The starting design is an antibody Fv modelled against a YCII-related domain-containing protein from Harpellales.

Target sequence: MIQQNPKYFYFIIHESTDPIHVARKPSVVDEHVAYLKTIKAESYLQSAAVIKNKDGDYIGAILLCRADSEHHAKSLIENDPFVKDGIWDINTLKVHEVLIMHI

Starting design: VH: QVQLQQSGAELVKPGASVKLSCKASGYSFTSYEIYWVKQRPGQGLEWIGEIFPRFDSTNFNEKFKSKATLTVDKSSSTAYMQLSSLTSEDSAVYYCTRGSFFDYWGQGTLVTVSA VL: DIQMTQSPASLSVSVGETVTITCRASENIKKMLAWYQQKQGKSPQLLVYAASNLADGVPSRFSGSGSGTQYSLKINSLQSEDFGSYYCQHQYKRPYTFGGGTKLEIK

In silico complex, binder last:
């Protein structure tokens, strides 16, 4: 049953600052991309953006998710292979419930 | 200073179970996986499995999936491995290690299975 | 499972010499390879991660190299404290397997 007013959440998460965590990216990236495609196909992930620093390095991500609750939305992010392998530092996660403006 | 402190040596009988502990300090316990590694005398190293403390999520080497149970206690920053149905093949030193590429190791726990 | 073939199994060398230990993976492991040193009676210690990065506190006489299926650990100007066993390991996909080890003995 589709809810009349679906809820949306913005997530901001940063990569681990420990080089040894980030060095695992090549072994995890395919799983990560497949996971994002899955939750996008299920209409949970609405958009994803990469955070860059001034030197052009990728240092994190911003995700917009549709979910039933904040708990559900957090579980989607926590199940990402990058979070499970420590490439994204879960302790940096910021979550905001948002209202989408159509302007 | 990252430190993994393991429990003391165990002398146990065949068929019994043993529960080994690995107390972590000096870092955010939930930010790194804990891995377990077996070393028999004169033999190499075998990866047993891992647990990510944040989620209690586990992965195992299939060889050890029915032998080992991995748990954590987040409040004490301690990881545990229980070995069941012990045989002489389980006599070894067992290590806990932290994180990607096993950057820190505990001192090891000797388990001796003898009749 | 990815098999790691490490050679030589043992090596006897003098202080000051240069040593190379090799490790071959049964498939491409995309540089997801670590090297460990284990001194007698001690736990292993990380030397090199992701094929070529030295772990913190490891002397610069150690270096790792390689890609694909072929990897090496090189020890320049060997010191007496370098004796012990050396192991490679991949962490590309589970299970994470180790090489058979190299025992480095100092004459």
């Amino acid at each position: 049953m589709i809810q009349q007013n679906p809820k949306y959440f913005y997530f901001i998460i940063h990569e681990s600052t420990d080089p040894i965590h980030v060095a695992r990216k090549p072994s995890v990236v395919d799983e990560h991309v497949a996971y994002l495609k899955t939750i996008k196909a299920e209409s949970y992930l609405q958009s994803a953006a990469v955070i860059k620093n001034k030197d052009g390095d990728y240092i994190g991500a911003i995700l917009l998710c549709r979910a039933d609750s904040e708990h559900h939305a957090k579980s989607l992010i926590e199940n990402d292979p990058f979070v499970k392998d420590g490439i994204w530092d879960i302790n940096t996660l910021k979550v905001h419930e948002v209202l989408i403006m159509h302007i | 200073q990252v430190q993994l402190q393991q429990s003391g040596a165990e002398l146990v009988k065949p068929g019994a179970s043993v529960k080994l502990s690995c107390k972590a300090s000096g870092y955010s316990f939930t930010s790194y996986e804990i891995y377990w590694v077996k070393q028999r005398p004169g033999q190499g190293l075998e990866w047993i499995g891992e647990i990510f403390p944040r989620f209690d999520s586990t992965n195992f080497n299939e060889k050890f999936k029915s032998k080992a149970t991995l748990t954590v206690d987040k409040s004490s920053s301690t990881a545990y491995m229980q070995l069941s149905s012990l045989t002489s093949e389980d006599s070894a030193v067992y290590y806990c290690t932290r994180g990607s590429f096993f950057d820190y190791w505990g001192q090891g726990t000797l388990v001796t299975v003898s009749a | 499972d990815i098999q790691m073939t490490q050679s030589p199994a043992s090596l006897s060398v003098s202080v000051g010499e240069t040593v190379t230990i090799t490790c071959r993976a049964s498939e491409n492991i995309k540089k997801m390879l670590a090297w460990y040193q284990q001194k007698q009676g001690k736990s292993p210690q990380l030397l090199v991660y992701a094929a070529s990065n030295l772990a913190d506190g490891v002397p610069s006489r150690f270096s790792g190299s390689g890609s694909g299926t072929q990897y090496s650990l090189k020890i320049n100007s060997l010191q007496s404290e370098d004796f012990g066993s050396y192991y490679c390991q991949h962490q590309y996909k589970r299970p994470y397997t180790f090489g058979g080890g190299t025992k480095l003995e100092i004459k």

Numbering runs sequentially along each chain, and antibody residues are marked heavy or light. The Fv sits on a largely helical surface. Heavy CDR3 lies against target Ile20, Ala23 and Arg24, while the light chain hydrogen-bonds to Arg24 and covers Pro26 and Ser27. Heavy CDR2 meets target Glu78, Val83, Lys84 and Ile90. All structures and binding changes here are computed, and none is confirmed by measurement.

Each variant is built from and compared with the reference, the best design so far.

## Variant 1

Heavy Arg98Leu/light Tyr92Phe replaces an arginine with no steady target contact and a tyrosine resting on target Ser27. The predicted grip loosens. The variant cannot be placed reliably, leaving open whether the lost charge or the lost hydroxyl matters.

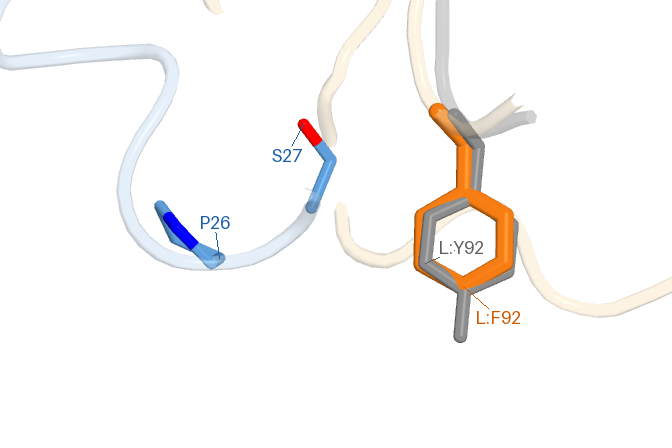
Light Tyr92Phe, overlaid on the reference pose, with the old side chain gray, the new one orange, and target Pro26 and Ser27 blue. The close-ups each come from a single predicted structure, whose polar contacts are dashed; a bond that most other predictions lack is treated as absent in the text.

## Variant 2

Heavy Ser28Arg adds a charge at a CDR1 position with no consistent target contact. It leaves predicted affinity about as it is, and serine stays. No dependable pose shows what the arginine does.

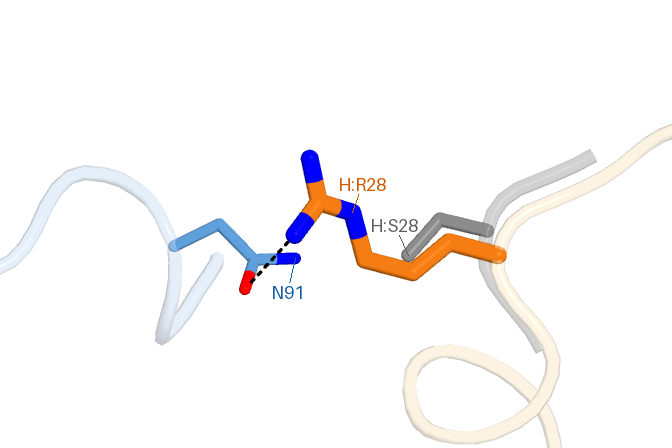
Heavy Ser28Arg with target Asn91.

## Variant 3

Light Ala50Val enlarges a CDR2 residue that grazes target Ala23. Modelling suggests that this loosens binding. The pose is uncertain, but valine's branching close to the backbone may fit poorly here.

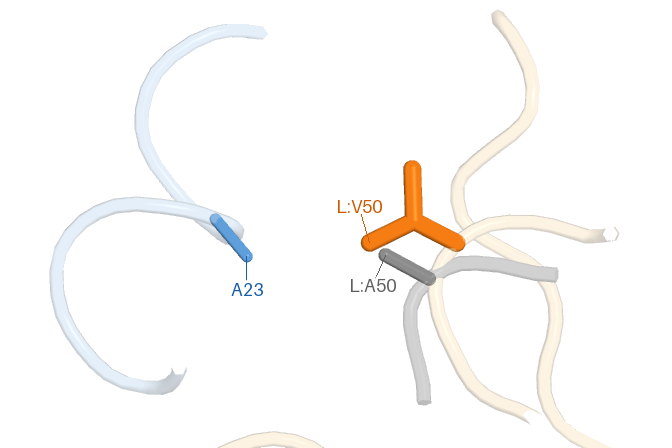
Light Ala50Val with target Ala23.

## Variant 4

Heavy Glu33Thr removes a negative CDR1 charge near the likewise negative target Asp85. Predicted binding trails that of the reference. No reliable structure explains why, but simply removing the apparent repulsion seems insufficient.

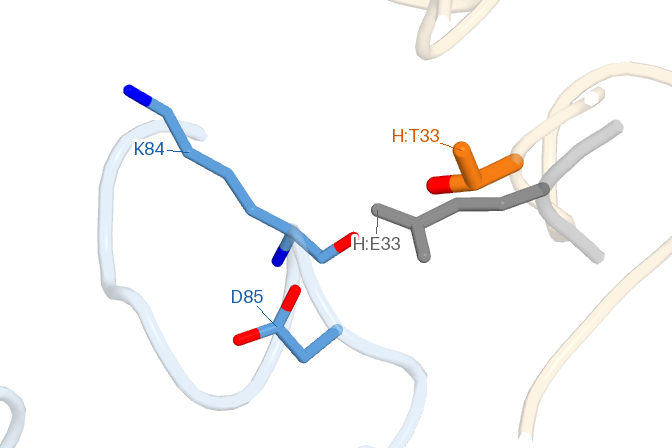
Heavy Glu33Thr with target Lys84 and Asp85.

## Variant 5

Heavy Arg98Lys/Ser100Pro alters CDR3, where the arginine has no steady target partner and the serine lies against target Ile20 and Arg24. The computed call is worse, with no settled pose. Proline may constrain the loop unfavorably, though the lysine could also be responsible.

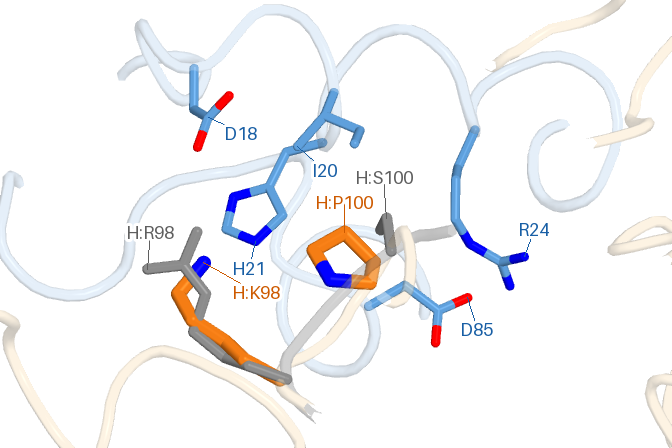
Heavy Arg98Lys/Ser100Pro overlaid on the reference pose, with target Asp18, Ile20, His21 and Arg24.

## Variant 6

Light Met32Gln/Gln91Trp replaces a methionine covering target Pro26 and Ser27 and a glutamine hydrogen-bonded to target Arg24. The modelled grip weakens. The new contacts are unresolved, but losing a nonpolar surface or crowding a polar site with tryptophan could each be costly.

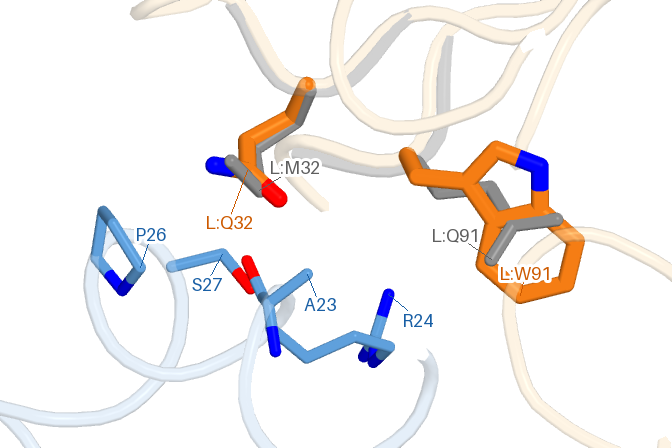
Light Met32Gln/Gln91Trp overlaid on the reference pose, with target Arg24, Pro26 and Ser27.

## Variant 7

Heavy Phe52Met/Arg98Lys/Phe101Val changes the same arginine and removes two rings, the first against target Lys84 and the second against target Ile20, Ala23 and Arg24. This weakens predicted affinity. Lost aromatic packing is a plausible cause, although no firm pose or isolated substitution establishes it.

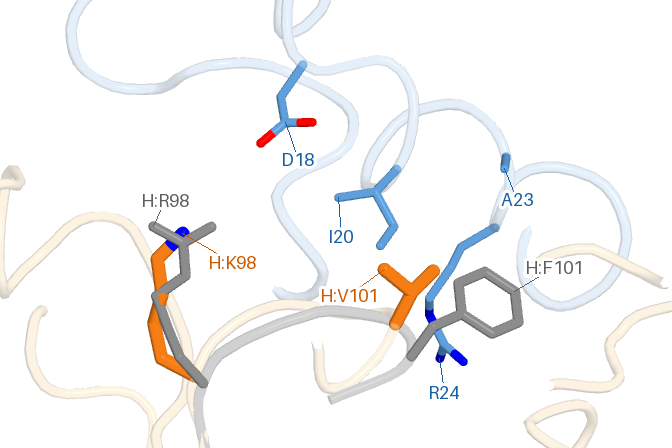
Heavy Arg98Lys/Phe101Val overlaid on the reference pose, with target Asp18, Ile20, Ala23 and Arg24.

## Variant 8

Heavy Phe55Leu/Ser100Ala trims a CDR2 residue touching target Glu78 and Val83 and a CDR3 residue touching target Ile20 and Arg24. The modelled complex suggests tighter binding, and this variant becomes the reference.

The leucine keeps only the Glu78 contact, while the alanine adds target His21 to the serine's partners. Heavy Arg98 gains a salt bridge to target Asp18. Target Arg24 loses both its unfavorable proximity to light Arg94 and its hydrogen bond with light Tyr96. A small nonpolar side chain may suit the CDR3 site, but neither substitution can take sole credit.

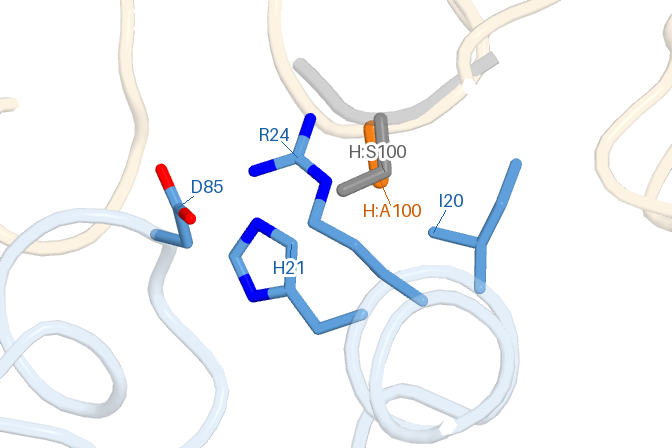
Heavy Ser100Ala with target Ile20, His21, Arg24 and Asp85.

## Variant 9

Heavy Glu33Lys reverses a charge that, in the current reference, forms a salt bridge with target Arg24 but still sits near target Asp85. Predicted binding far surpasses that of the reference, and the lysine is carried forward.

It pairs with Asp85 and lies along target Lys84. Heavy Arg54 gains packing and a salt bridge with target Glu78, and heavy Leu55 reaches target Asn79. Heavy Tyr32 lets go of target Asp18, and heavy Ser28 loses a hydrogen bond to target Asn91. Turning repulsion into attraction probably drives the gain. Threonine could form neither salt bridge, which may explain its poorer showing.

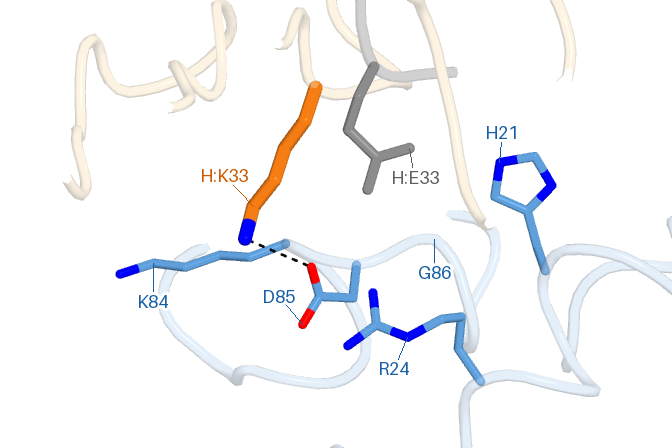
Heavy Glu33Lys with target Arg24, Lys84 and Asp85.

## Variant 10

Heavy Ala100Asp puts a carboxylate where alanine nestles among target Ile20, His21 and Arg24, with a backbone hydrogen bond to His21. The computed call is far worse. No trustworthy pose emerges, but the cost of burying a larger, charged group may outweigh any attraction to Arg24.

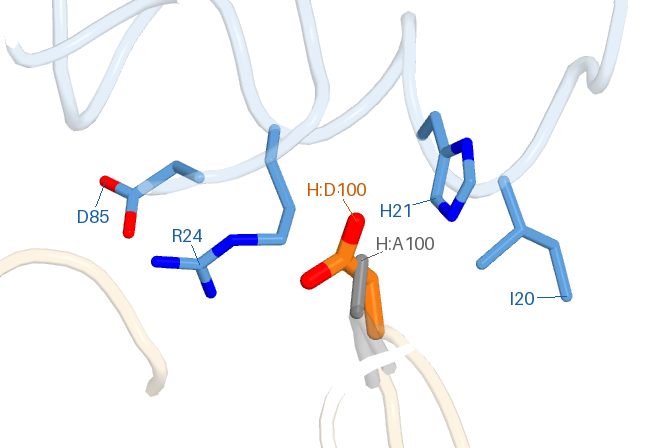
Heavy Ala100Asp with target Ile20, His21, Arg24 and Asp85.

## Variant 11

Heavy Ser57Thr/heavy Ala100Ser/light Ala50Glu changes that same alanine, along with residues that skim target Lys84 and Ala23. The predicted grip loosens greatly.

The threonine still only skims Lys84, while the glutamate settles against Ala23. The new serine keeps the backbone bond and the Arg24 contact and hydrogen-bonds to the backbone of target Asp85, but no longer packs against target Ile20 or His21. Heavy Asp103 gains contact with Ile20, and light Tyr92 leaves target Ser27. The serine's added bond may not repay the lost packing, though its effect is not isolated.

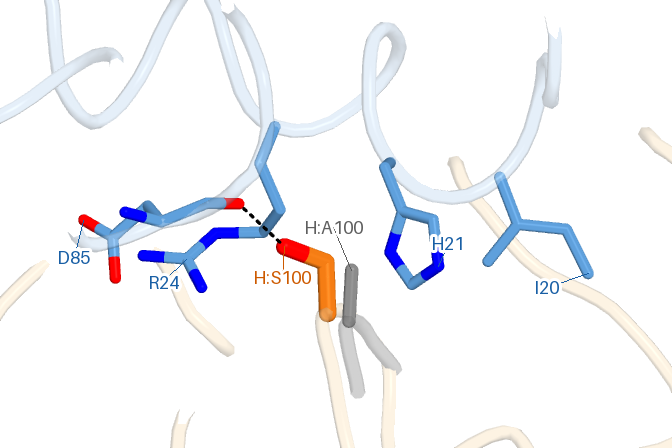
Heavy Ala100Ser with target Ile20, His21, Arg24 and Asp85.

## Variant 12

Heavy Ser28Leu/light Tyr96Arg replaces a serine brushing target Asn91 and a tyrosine that again hydrogen-bonds to target Arg24 in this reference. The pair sharply weakens predicted affinity. The geometry is uncertain, but placing one arginine beside another is a likely penalty, and the leucine may contribute.

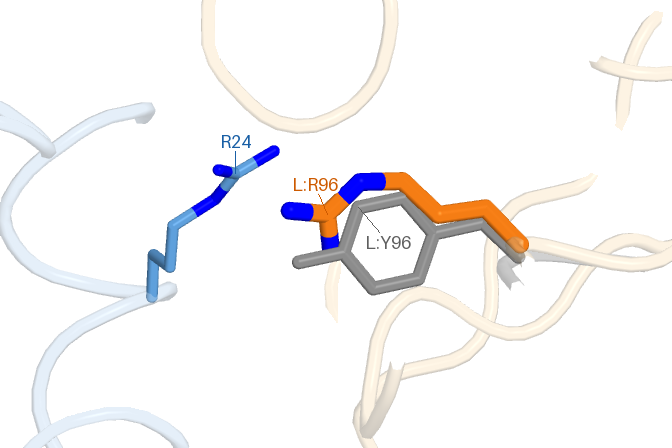
Light Tyr96Arg with target Arg24.

## Variant 13

Heavy Leu55Phe/light Tyr96Asn restores a ring where leucine meets target Glu78 and Asn79, and shortens the residue bonded to target Arg24. The modelled complex suggests much looser binding.

The phenylalanine touches target Glu78 and Val83, and the asparagine finds no steady partner. Heavy Tyr32 regains target Asp18, heavy Phe52 trades target Val83 for Gly86, heavy Lys33 leaves target Lys84, and heavy Glu50 is no longer near target Asp85. Asparagine is probably too short to reach Arg24, but the heavy-chain rearrangement could matter too.

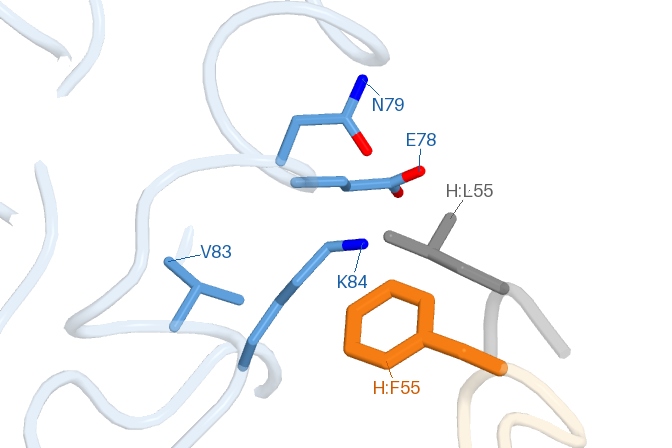
Heavy Leu55Phe with target Glu78, Asn79 and Val83.

## Variant 14

Heavy Ser31Thr/heavy Asp103Tyr/light Ala50Glu replaces a serine hydrogen-bonded to target Asn91, an aspartate near target Asp18 and an alanine grazing target Ala23. Predicted binding surpasses that of the reference, and all three substitutions are kept.

The threonine preserves the Asn91 bond, the tyrosine rests on target Ile20, and the glutamate contacts Ala23 more fully. Heavy Tyr32 gains target Gly86, while heavy Ala100 loses its backbone bond to target His21. Exchanging repulsion for aromatic packing may help, although the credit cannot be divided. Since glutamate is tolerated at light position 50, size alone is unlikely to explain the valine result.

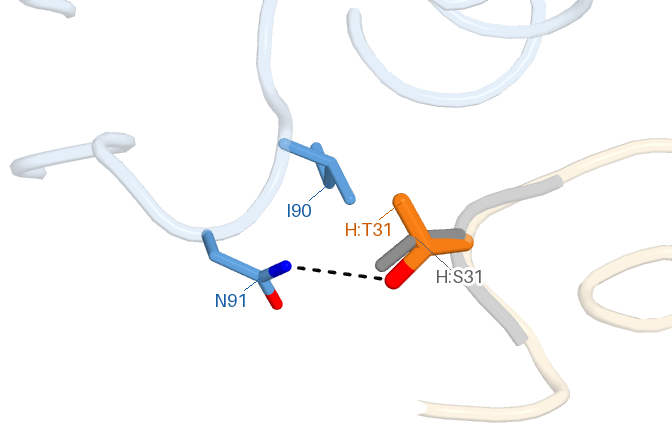
Heavy Ser31Thr with target Ile90 and Asn91.

## Variant 15

Heavy Tyr35Arg/Phe52Leu/Phe101Leu removes three rings. The first just reaches target Arg24 and Asp85, the second covers Val83 and Lys84, and the third spans Ile20, Ala23 and Arg24. The computed call is far worse, without a reliable pose. As in variant 7, losing both phenylalanines may cost packing, and the new arginine might also repel Arg24.

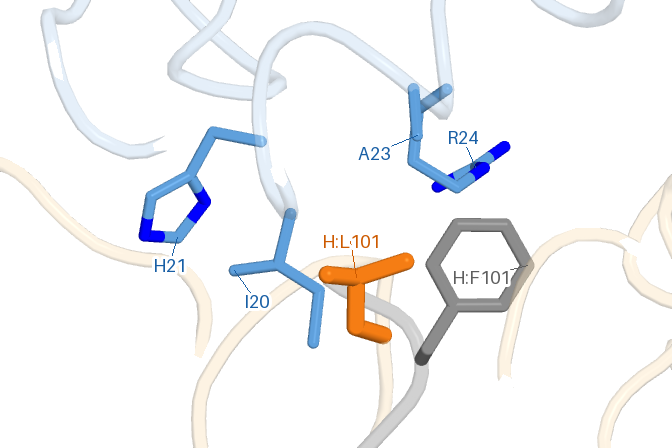
Heavy Phe101Leu overlaid on the reference pose, with target Ile20, Ala23 and Arg24.

## Variant 16

Heavy Ser57Thr adds a methyl group to a CDR2 residue in glancing contact with target Lys84. The predicted grip stays about the same, and the reference is unchanged. The contact remains marginal. With this substitution neutral here and light Ala50Glu tolerated in variant 14, heavy Ala100Ser becomes the likeliest cause of variant 11's decline, though the backgrounds differ.

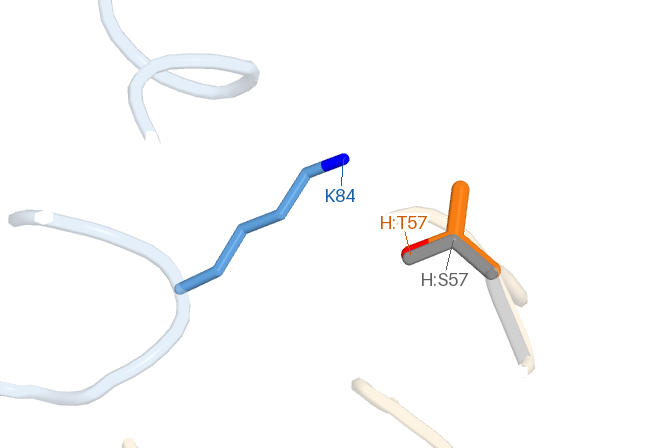
Heavy Ser57Thr with target Lys84.

## Variant 17

Heavy Thr31Ile/light Tyr49Lys replaces a threonine bonded to target Asn91 and a framework tyrosine lying on target Ile20 and Ala23. This greatly weakens predicted affinity. No clear pose is available, but isoleucine lacks a hydroxyl and lysine brings charge to a nonpolar patch, so either could be responsible.

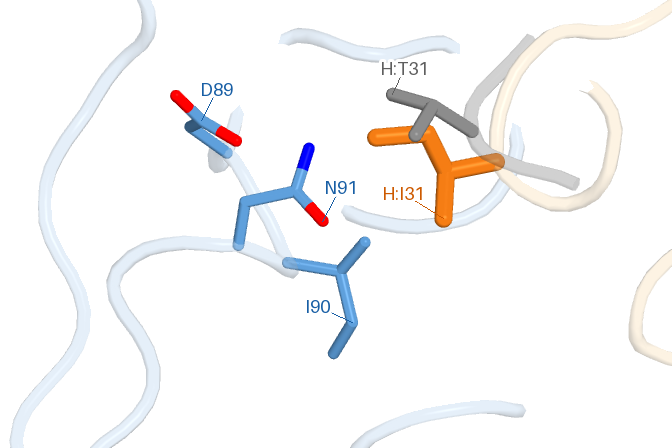
Heavy Thr31Ile overlaid on the reference pose, with target Asp89, Ile90 and Asn91.

## What the target wants

The best design is variant 14, which is predicted to bind far better than the start. It carries heavy Ser31Thr/Glu33Lys/Phe55Leu/Ser100Ala/Asp103Tyr and light Ala50Glu, and its interface is modelled with confidence.

Final design: VH: QVQLQQSGAELVKPGASVKLSCKASGYSFTTYKIYWVKQRPGQGLEWIGEIFPRLDSTNFNEKFKSKATLTVDKSSSTAYMQLSSLTSEDSAVYYCTRGAFFYYWGQGTLVTVSA VL: DIQMTQSPASLSVSVGETVTITCRASENIKKMLAWYQQKQGKSPQLLVYEASNLADGVPSRFSGSGSGTQYSLKINSLQSEDFGSYYCQHQYKRPYTFGGGTKLEIK

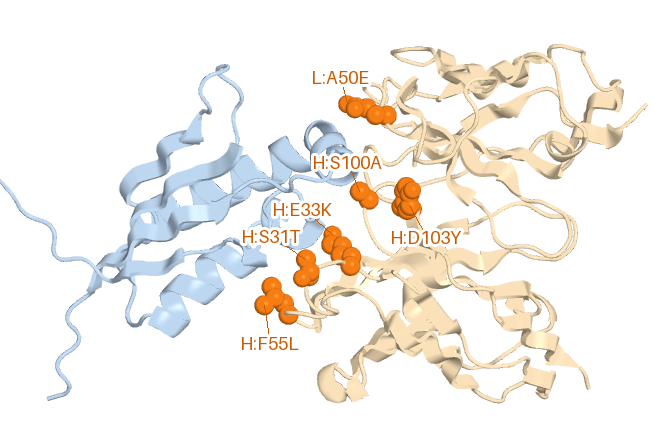
The final complex, with the target pale blue, the binder pale orange and side chains that differ from the start as orange spheres.

The predictions most clearly favor a positive side chain at heavy position 33, facing target Asp85, the only substitution to bring a gain on its own. Nearby, heavy Arg54 pairs with target Glu78, and heavy Leu55 packs against it. At heavy position 100 they favor small, nonpolar alanine among target Ile20, His21 and Arg24.

On evidence from combined substitutions, they also favor aromatic cover of the target's Ile20 and Ala23 patch by heavy Phe101, heavy Tyr103 and light Tyr49, and of target Val83 and Lys84 by heavy Phe52. Hydrogen bonds appear worth keeping from heavy Thr31 to target Asn91 and from light Gln91 and Tyr96 to target Arg24.

The predictions disfavor aspartate at heavy position 100, and less certainly proline or serine there, as well as threonine at heavy position 33 and valine at light position 50. They also suggest avoiding extra positive charge beside target Arg24 and the loss of the central aromatic rings.